User: The target is 3-deoxy-D-manno-octulosonate 8-phosphate phosphatase KdsC, from Planctomycetota.

Target sequence: MTHPAAEQVRLLCLDVDGVLTDGAIRIDDHGIETKAFHVRDGAGIRMWMRLGYRVAIITGRSGNAVMHRARELGIPYVIQGSKSKLDAFRDVLATCDLTASQAAMIGDDLPDLGIMRLCGYPIAVADAVLEVREAAEYVTMRIGGKGAVREAIEHLLRAREEWDDALALYA

Starting nanobody, numbered sequentially along the chain: QVQLQESGGGLVEAGGSLRLSCLGSGLISSFRLVGWFRQAPGKEREFVASIVLSDGYTNYADSVKGRFTISRDNAKNTVYLQMSSLKPEDTAVYYCAGFRRGGRPVWGQGTQVTVSS

Folding the sequences together gives this model.
């Protein structure tokens, strides 16, 4: 089934903790933070970008793990440590020359609501808090860090009839 | 019935340059995006670069980033791949593909690029 708002998405905005990860904060005795990312989410992000669409990471936390993952995947827009996720979102839109109606946001927690209420296609992971799930046009079956981002990307590509195009990337 | 034709392949020494062309009548009106792909002997076809025809937004495989540049000339219905600092591992048949919503990509016949060491 085609969803007109999902079809217009050109930019996918992602939270990190609780979306790309399961939300666990792993800090060792030396204060070194590590994160666990899902390989299928990475593959989904690559196929989305290779089909000419954009990805941005917008997170309130700062850390090198996110930058390493973004560099590995080729994600050009990474905003960490922002006091206002909504301001960061508007900056990304301006940089991409896109409108809010052309963006999706995948969120899990209350700081994501500002973007989700403004964007064209708000998405929640399965284990998002209630208010985030209620704001979403699509709630994934998978939880954060366990393939939810990949599922959302497949959903967006199917809504525009581009799943076969994505498969053609991997002949 | 849109057909794509690659050209510009050939033999080149390592460190050299080539420019590939992907020409198609109706390319701009038929496709949203054009991609370059390559297939080396005994390997699977891999993504090289893509360009959105309406606004020129590009994406590159990590292995070619900084060395290859994809561009378009919409008036000529042509997409280019400028390859620089070529390495023996860039040896492959290069294909262009046109992508449109609601259909399968249209593929060219391929052009051979051979990089001698």
């Amino acid at each position: 089934m085609t969803h007109p708002a999902a079809e217009q998405v050109r930019l996918l905005c992602l939270d990190v903790d609780g979306v790309l990860t399961d939300g666990a904060i792993r800090i060792d005795d030396h204060g070194i933070e590590t994160k666990a990312f899902h390989v299928r989410d990475g593959a989904g992000i690559r196929m989305w970008m290779r089909l000419g669409y954009r990805v941005a990471i917008i997170t309130g936390r700062s850390g090198n793990a996110v930058m390493h993952r973004a560099r590995e995947l080729g994600i050009p827009y990474v905003i960490q440590g922002s006091k206002s996720k909504l301001d960061a979102f508007r900056d990304v839109l301006a940089t991409c020359d896109l409108t809010a109606s052309q963006a999706a946001m995948i969120g899990d927690d209350l700081p994501d609501l500002g973007i989700m209420r403004l964007c064209g296609y708000p998405i929640a992971v399965a284990d998002a808090v209630l208010e985030v799930r209620e704001a979403a046009e699509y709630v994934t079956m998978r939880i954060g860090g366990k393939g939810a981002v990949r599922e959302a990307i497949e959903h967006l590509l199917r809504a525009r009839e581009e799943w076969d195009d994505a498969l053609a990337l991997y002949a | 019935q849109v057909q794509l034709q690659e050209s510009g392949g050939g033999l080149v020494e390592a460190g050299g340059s080539l420019r590939l062309s992907c020409l198609g009548s109706g390319l701009i009106s038929s496709f949203r995006l054009v991609g370059w792909f390559r297939q080396a002997p005994g390997k699977e076809r891999e993504f090289v670069a893509s360009i959105v025809l309406s606004d020129g937004y590009t994406n590159y495989a990590d292995s070619v980033k900084g060395r290859f540049t994809i561009s378009r000339d919409n008036a000529k219905n042509t997409v280019y791949l400028q390859m620089s600092s070529l390495k023996p591992e860039d040896t492959a048949v290069y294909y262009c593909a046109g992508f449109r919503r609601g259909g399968r990509p249209v593929w060219g016949q391929g052009t051979q690029v051979t990089v001698s060491s």

All structures and binding outcomes here are computed predictions, with nothing measured. What does Tyr57Glu in the binder's CDR2 do?

Advisor: Tyr57Glu is predicted to be severely damaging. The tyrosine rests against target Gly52 and Arg54, whereas glutamate leaves no reliably modelled complex. An acid might seem a good partner for arginine, but this spot appears to need a broad ring.

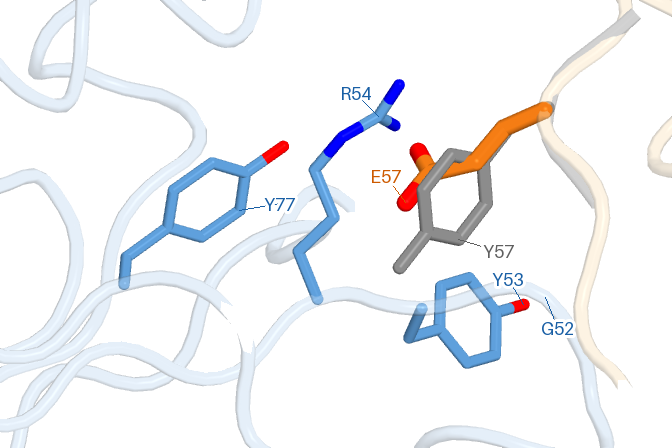
Tyr57Glu laid onto the earlier pose, with the old side chain gray, the new one orange, and target Gly52, Tyr53, Arg54 and Tyr77 blue. The close-ups each come from a single predicted structure, whose polar contacts are dashed; a bond that most other predictions lack is treated as absent in the text.

User: What about Tyr57Trp?

Advisor: This candidate scores about level with the starting design, which remains the incumbent. Tryptophan keeps the packing against target Gly52 and Arg54 and also reaches Pro76 and Tyr77. A larger ring fits, though its extra reach brings no evident gain here.

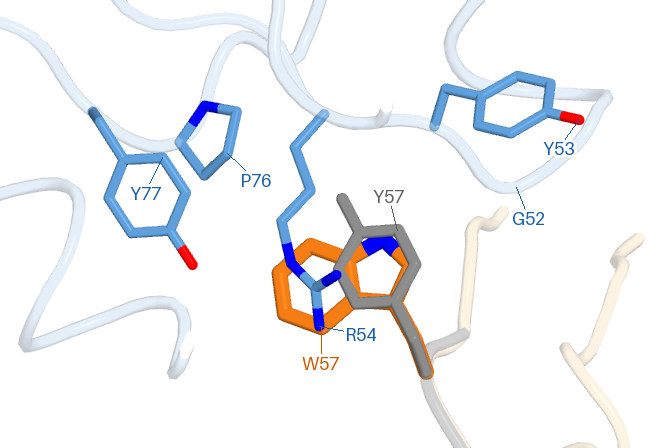
Tyr57Trp beside target Gly52, Arg54, Pro76 and Tyr77.

User: How does Arg32Ile in CDR1 fare?

Advisor: It is predicted to bind far more weakly. The arginine forms a salt bridge with target Glu162, hydrogen bonds to Tyr53 and the Leu51 backbone, and lies against Tyr53. Short, nonpolar isoleucine cannot supply those polar links, which probably explains why no dependable binding arrangement emerges.

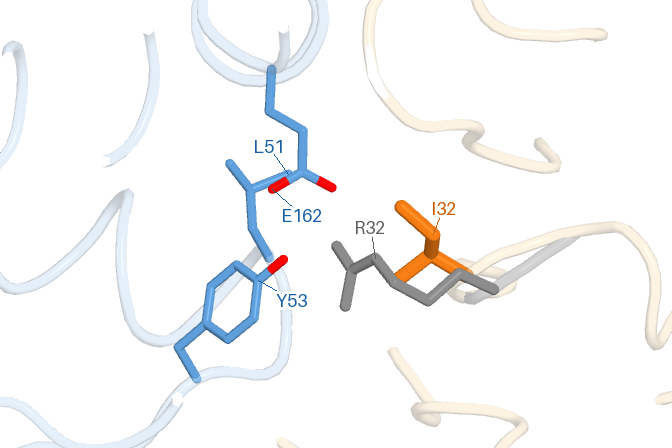
Arg32Ile laid onto the earlier pose, near target Leu51, Tyr53 and Glu162.

User: And Pro105Ser in CDR3?

Advisor: Pro105Ser is predicted to be tolerated, with no real change, and is not kept. Proline sits against target Ala168, while serine only grazes it, so that contact seems to contribute little.

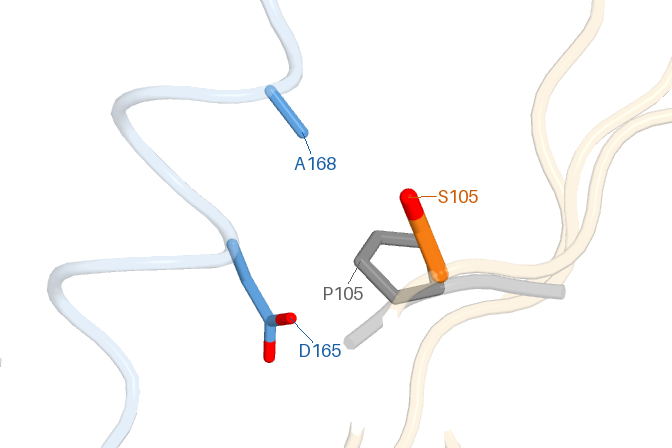
Pro105Ser with target Asp165 and Ala168.

User: What happens with Leu33Pro in CDR1?

Advisor: It scores below the incumbent. Both residues touch target Leu51, and binder Phe99 even gains a contact with target Leu169, so the contacts do not explain the drop. Proline's restricted backbone may suit this loop poorly.

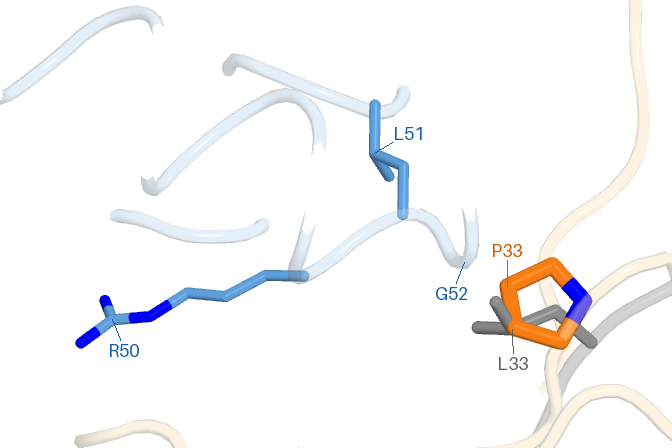
Leu33Pro next to target Arg50, Leu51 and Gly52.

User: What does Ser50Phe do in CDR2?

Advisor: It is expected to hurt badly. The serine hydrogen bonds to the backbone of target Arg50, and with phenylalanine the binder cannot be placed with any certainty. The ring lacks a hydroxyl and is probably too bulky for such a close approach.

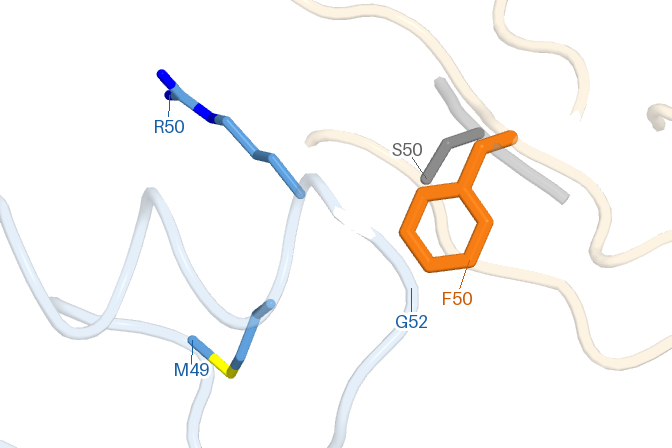
Ser50Phe alongside target Met49, Arg50 and Gly52.

User: How about Arg104Gly in CDR3?

Advisor: Arg104Gly is predicted to bind more tightly and becomes the incumbent. The arginine only brushes target Asp165, whereas the glycine hydrogen bonds to it through its backbone. Binder Gly102 also switches its backbone hydrogen bond from target Glu161 to Asp165. Glycine's flexibility plausibly lets the loop turn its amide groups toward that acid.

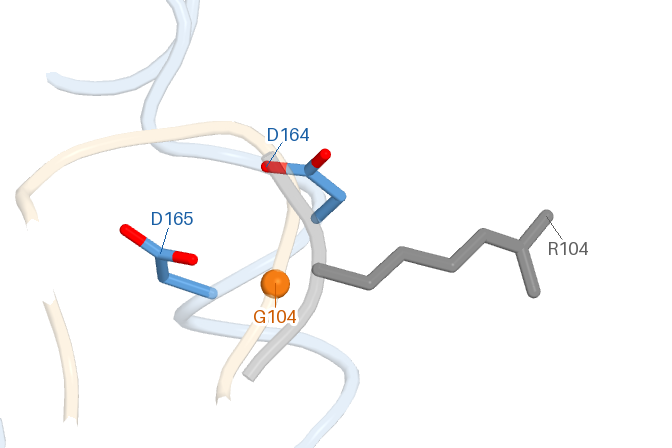
Arg104Gly near target Asp164 and Asp165.

User: On that background, what does Gly102Asp do?

Advisor: It scores about the same as the incumbent, so glycine stays. The backbone hydrogen bond to target Asp165 disappears, and the new aspartate sits near the like charge of target Glu161. Both changes look unfavorable, leaving the neutral outcome unexplained by the contacts.

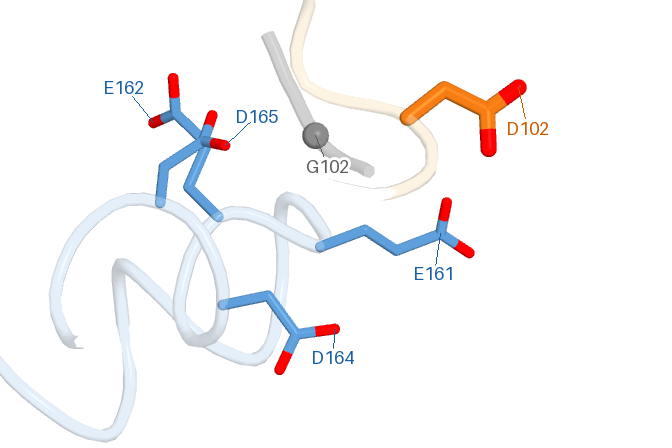
Gly102Asp with target Glu161, Glu162, Asp164 and Asp165.

User: What is the prediction for Tyr57Asn?

Advisor: Much weaker binding is predicted. The ring that covers target Gly52 and Arg54 is gone, and no convincing complex forms. Since neutral asparagine suffers as glutamate does, lost aromatic surface is a likelier cause than charge alone.

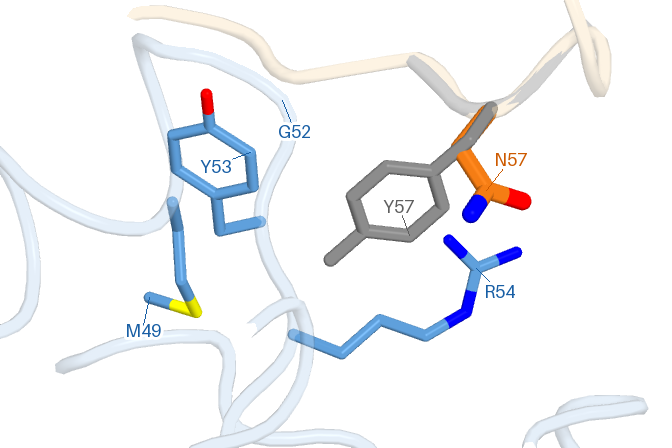
Tyr57Asn laid onto the earlier pose, beside target Met49, Gly52, Tyr53 and Arg54.

User: And for Ser50Glu?

Advisor: This candidate scores far below the incumbent. It gives up the hydroxyl that bonds to the target's Arg50 backbone, and its placement becomes unreliable. Together with the phenylalanine result, this suggests a site with room for only a small side chain.

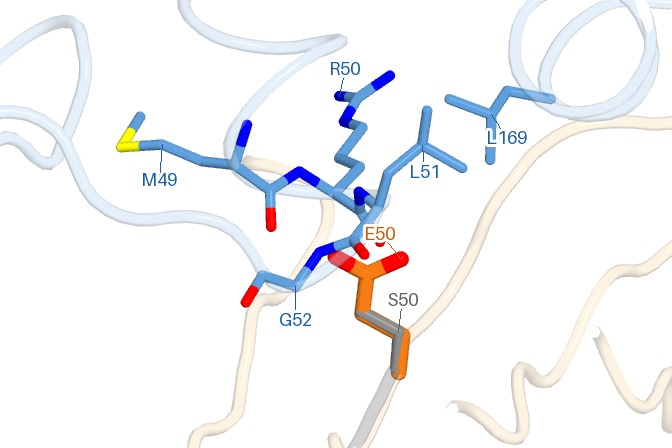
Ser50Glu laid onto the earlier pose, among target Met49, Arg50, Leu51, Gly52 and Leu169.

User: How does Phe99Lys in CDR3 compare?

Advisor: Phe99Lys is predicted to be highly damaging. Phenylalanine presses against target Leu51 and Asp165. Lysine could in principle pair with the aspartate, but no trustworthy complex results, perhaps because it covers the nonpolar leucine poorly.

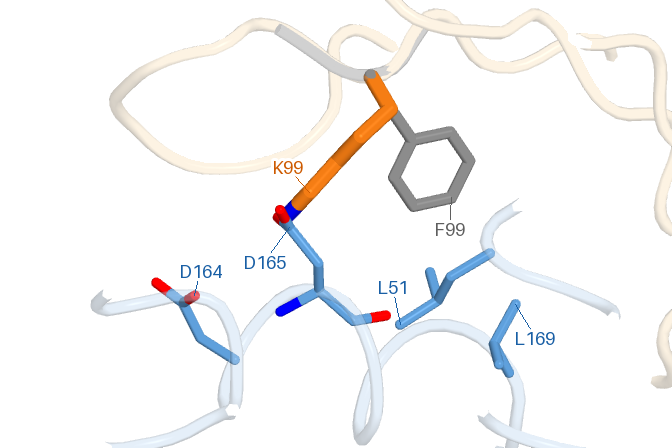
Phe99Lys laid onto the earlier pose, near target Leu51, Asp164, Asp165 and Leu169.

User: What does Tyr57Trp do with Gly104 in the binder?

Advisor: Here it is predicted to be advantageous, making Tyr57Trp/Arg104Gly the incumbent. Tryptophan retains tyrosine's contacts with target Gly52 and Arg54 and adds Pro76, a good partner for an aromatic face. The same edit is neutral in the starting design, where it also reaches Pro76, so its value may depend on the background in a way the contacts do not reveal.

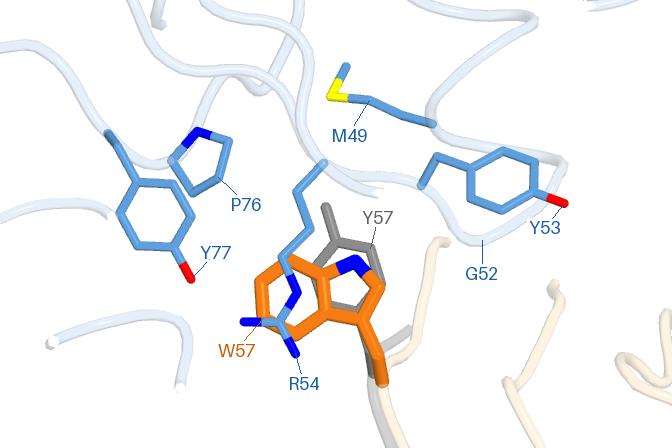
Tyr57Trp with target Met49, Gly52, Arg54 and Pro76.

User: What about Arg32Asp?

Advisor: It is expected to hurt greatly. Aspartate puts a negative charge where arginine pairs with target Glu162, and is probably too short to replace the hydrogen bonds to Leu51 and Tyr53. As with isoleucine, the binder finds no well-defined position, so repulsion is unlikely to be the whole story.

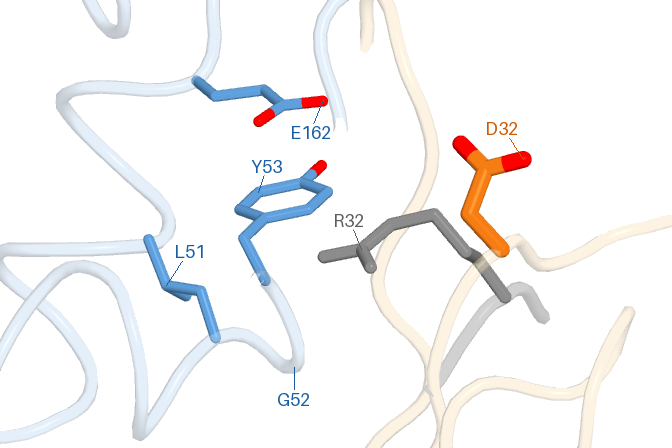
Arg32Asp beside target Leu51, Gly52, Tyr53 and Glu162.

User: How does Gly104Lys fare?

Advisor: It is predicted to bind more weakly. Lysine loses glycine's backbone hydrogen bond to target Asp165 and merely skims Asp164, while binder Gly102 returns from target Asp165 to the Glu161 backbone. This resembles the arrangement with arginine, suggesting that backbone freedom matters more here than positive charge.

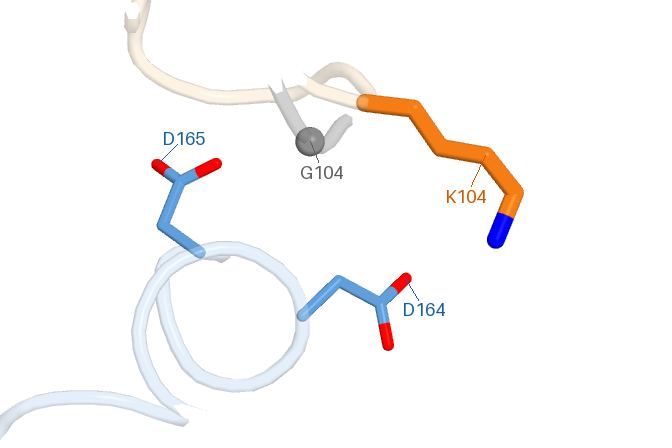
Gly104Lys next to target Asp164 and Asp165.

User: What does Phe99Pro do?

Advisor: It scores far below the incumbent. The ring that meets target Leu51 and Asp165 is removed, and no credible complex remains. Proline may distort the loop, but the lysine result also points to a need for aromatic packing.

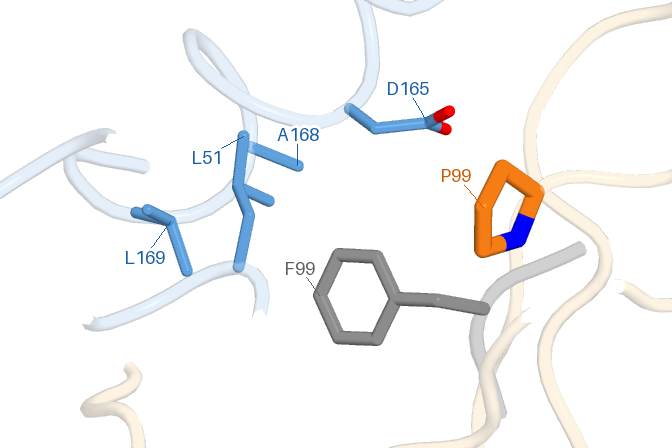
Phe99Pro with target Leu51, Asp165, Ala168 and Leu169.

User: And Asn59Tyr in CDR2?

Advisor: Asn59Tyr scores above the incumbent and is carried forward. Asparagine lies against target Met49 and Arg50 and hydrogen bonds to the Met49 backbone. Tyrosine preserves that packing but bonds to the backbone of target Leu73 instead. Its ring likely offers a broader surface while carrying the hydroxyl to a more distant partner.

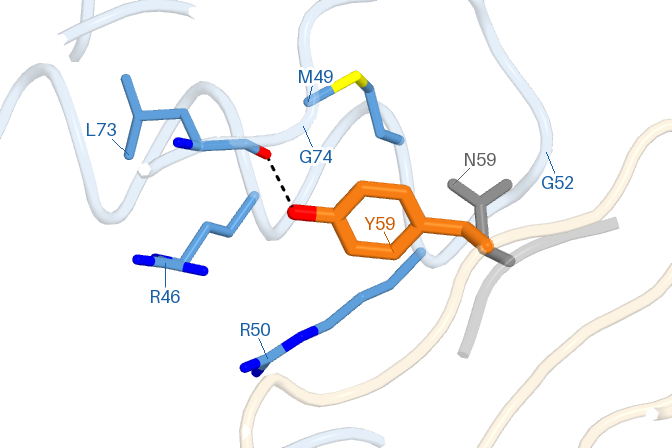
Asn59Tyr among target Met49, Arg50, Leu73 and Gly74.

User: Which design is best overall, and what does this target want?

Advisor: Tyr57Trp/Asn59Tyr/Arg104Gly is best, and is predicted to bind far more tightly than the starting design, with a confidently modelled interface.

Final sequence: QVQLQESGGGLVEAGGSLRLSCLGSGLISSFRLVGWFRQAPGKEREFVASIVLSDGWTYYADSVKGRFTISRDNAKNTVYLQMSSLKPEDTAVYYCAGFRRGGGPVWGQGTQVTVSS

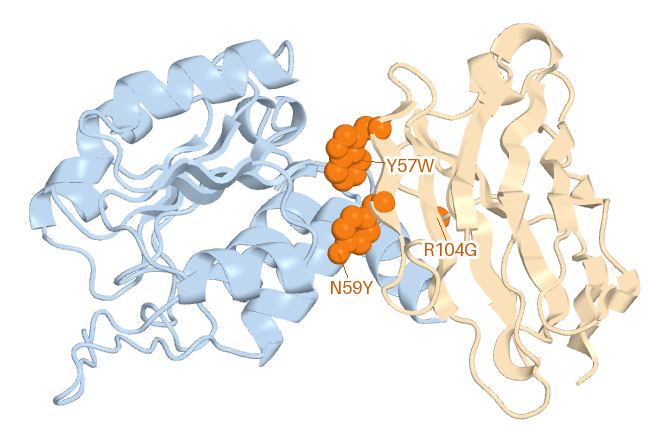
The whole final complex, with the target pale blue, the binder pale orange and the side chains that differ from the start as orange spheres.

The predictions favor a binder that covers target Met49 to Arg54 and engages the acids Glu162 and Asp165. On the binder, that means a long, positive Arg32, a small hydrogen-bonding Ser50, and aromatic side chains at 57, 59 and 99, preferably tryptophan, tyrosine and phenylalanine respectively. They also favor Leu33 and a flexible Gly104, while positions 102 and 105 tolerate the edits tried.

They argue against replacing Arg32, enlarging Ser50, removing the aromatic ring at 57 or 99, placing proline at 33, or putting a long basic side chain at 104, even with target acids nearby.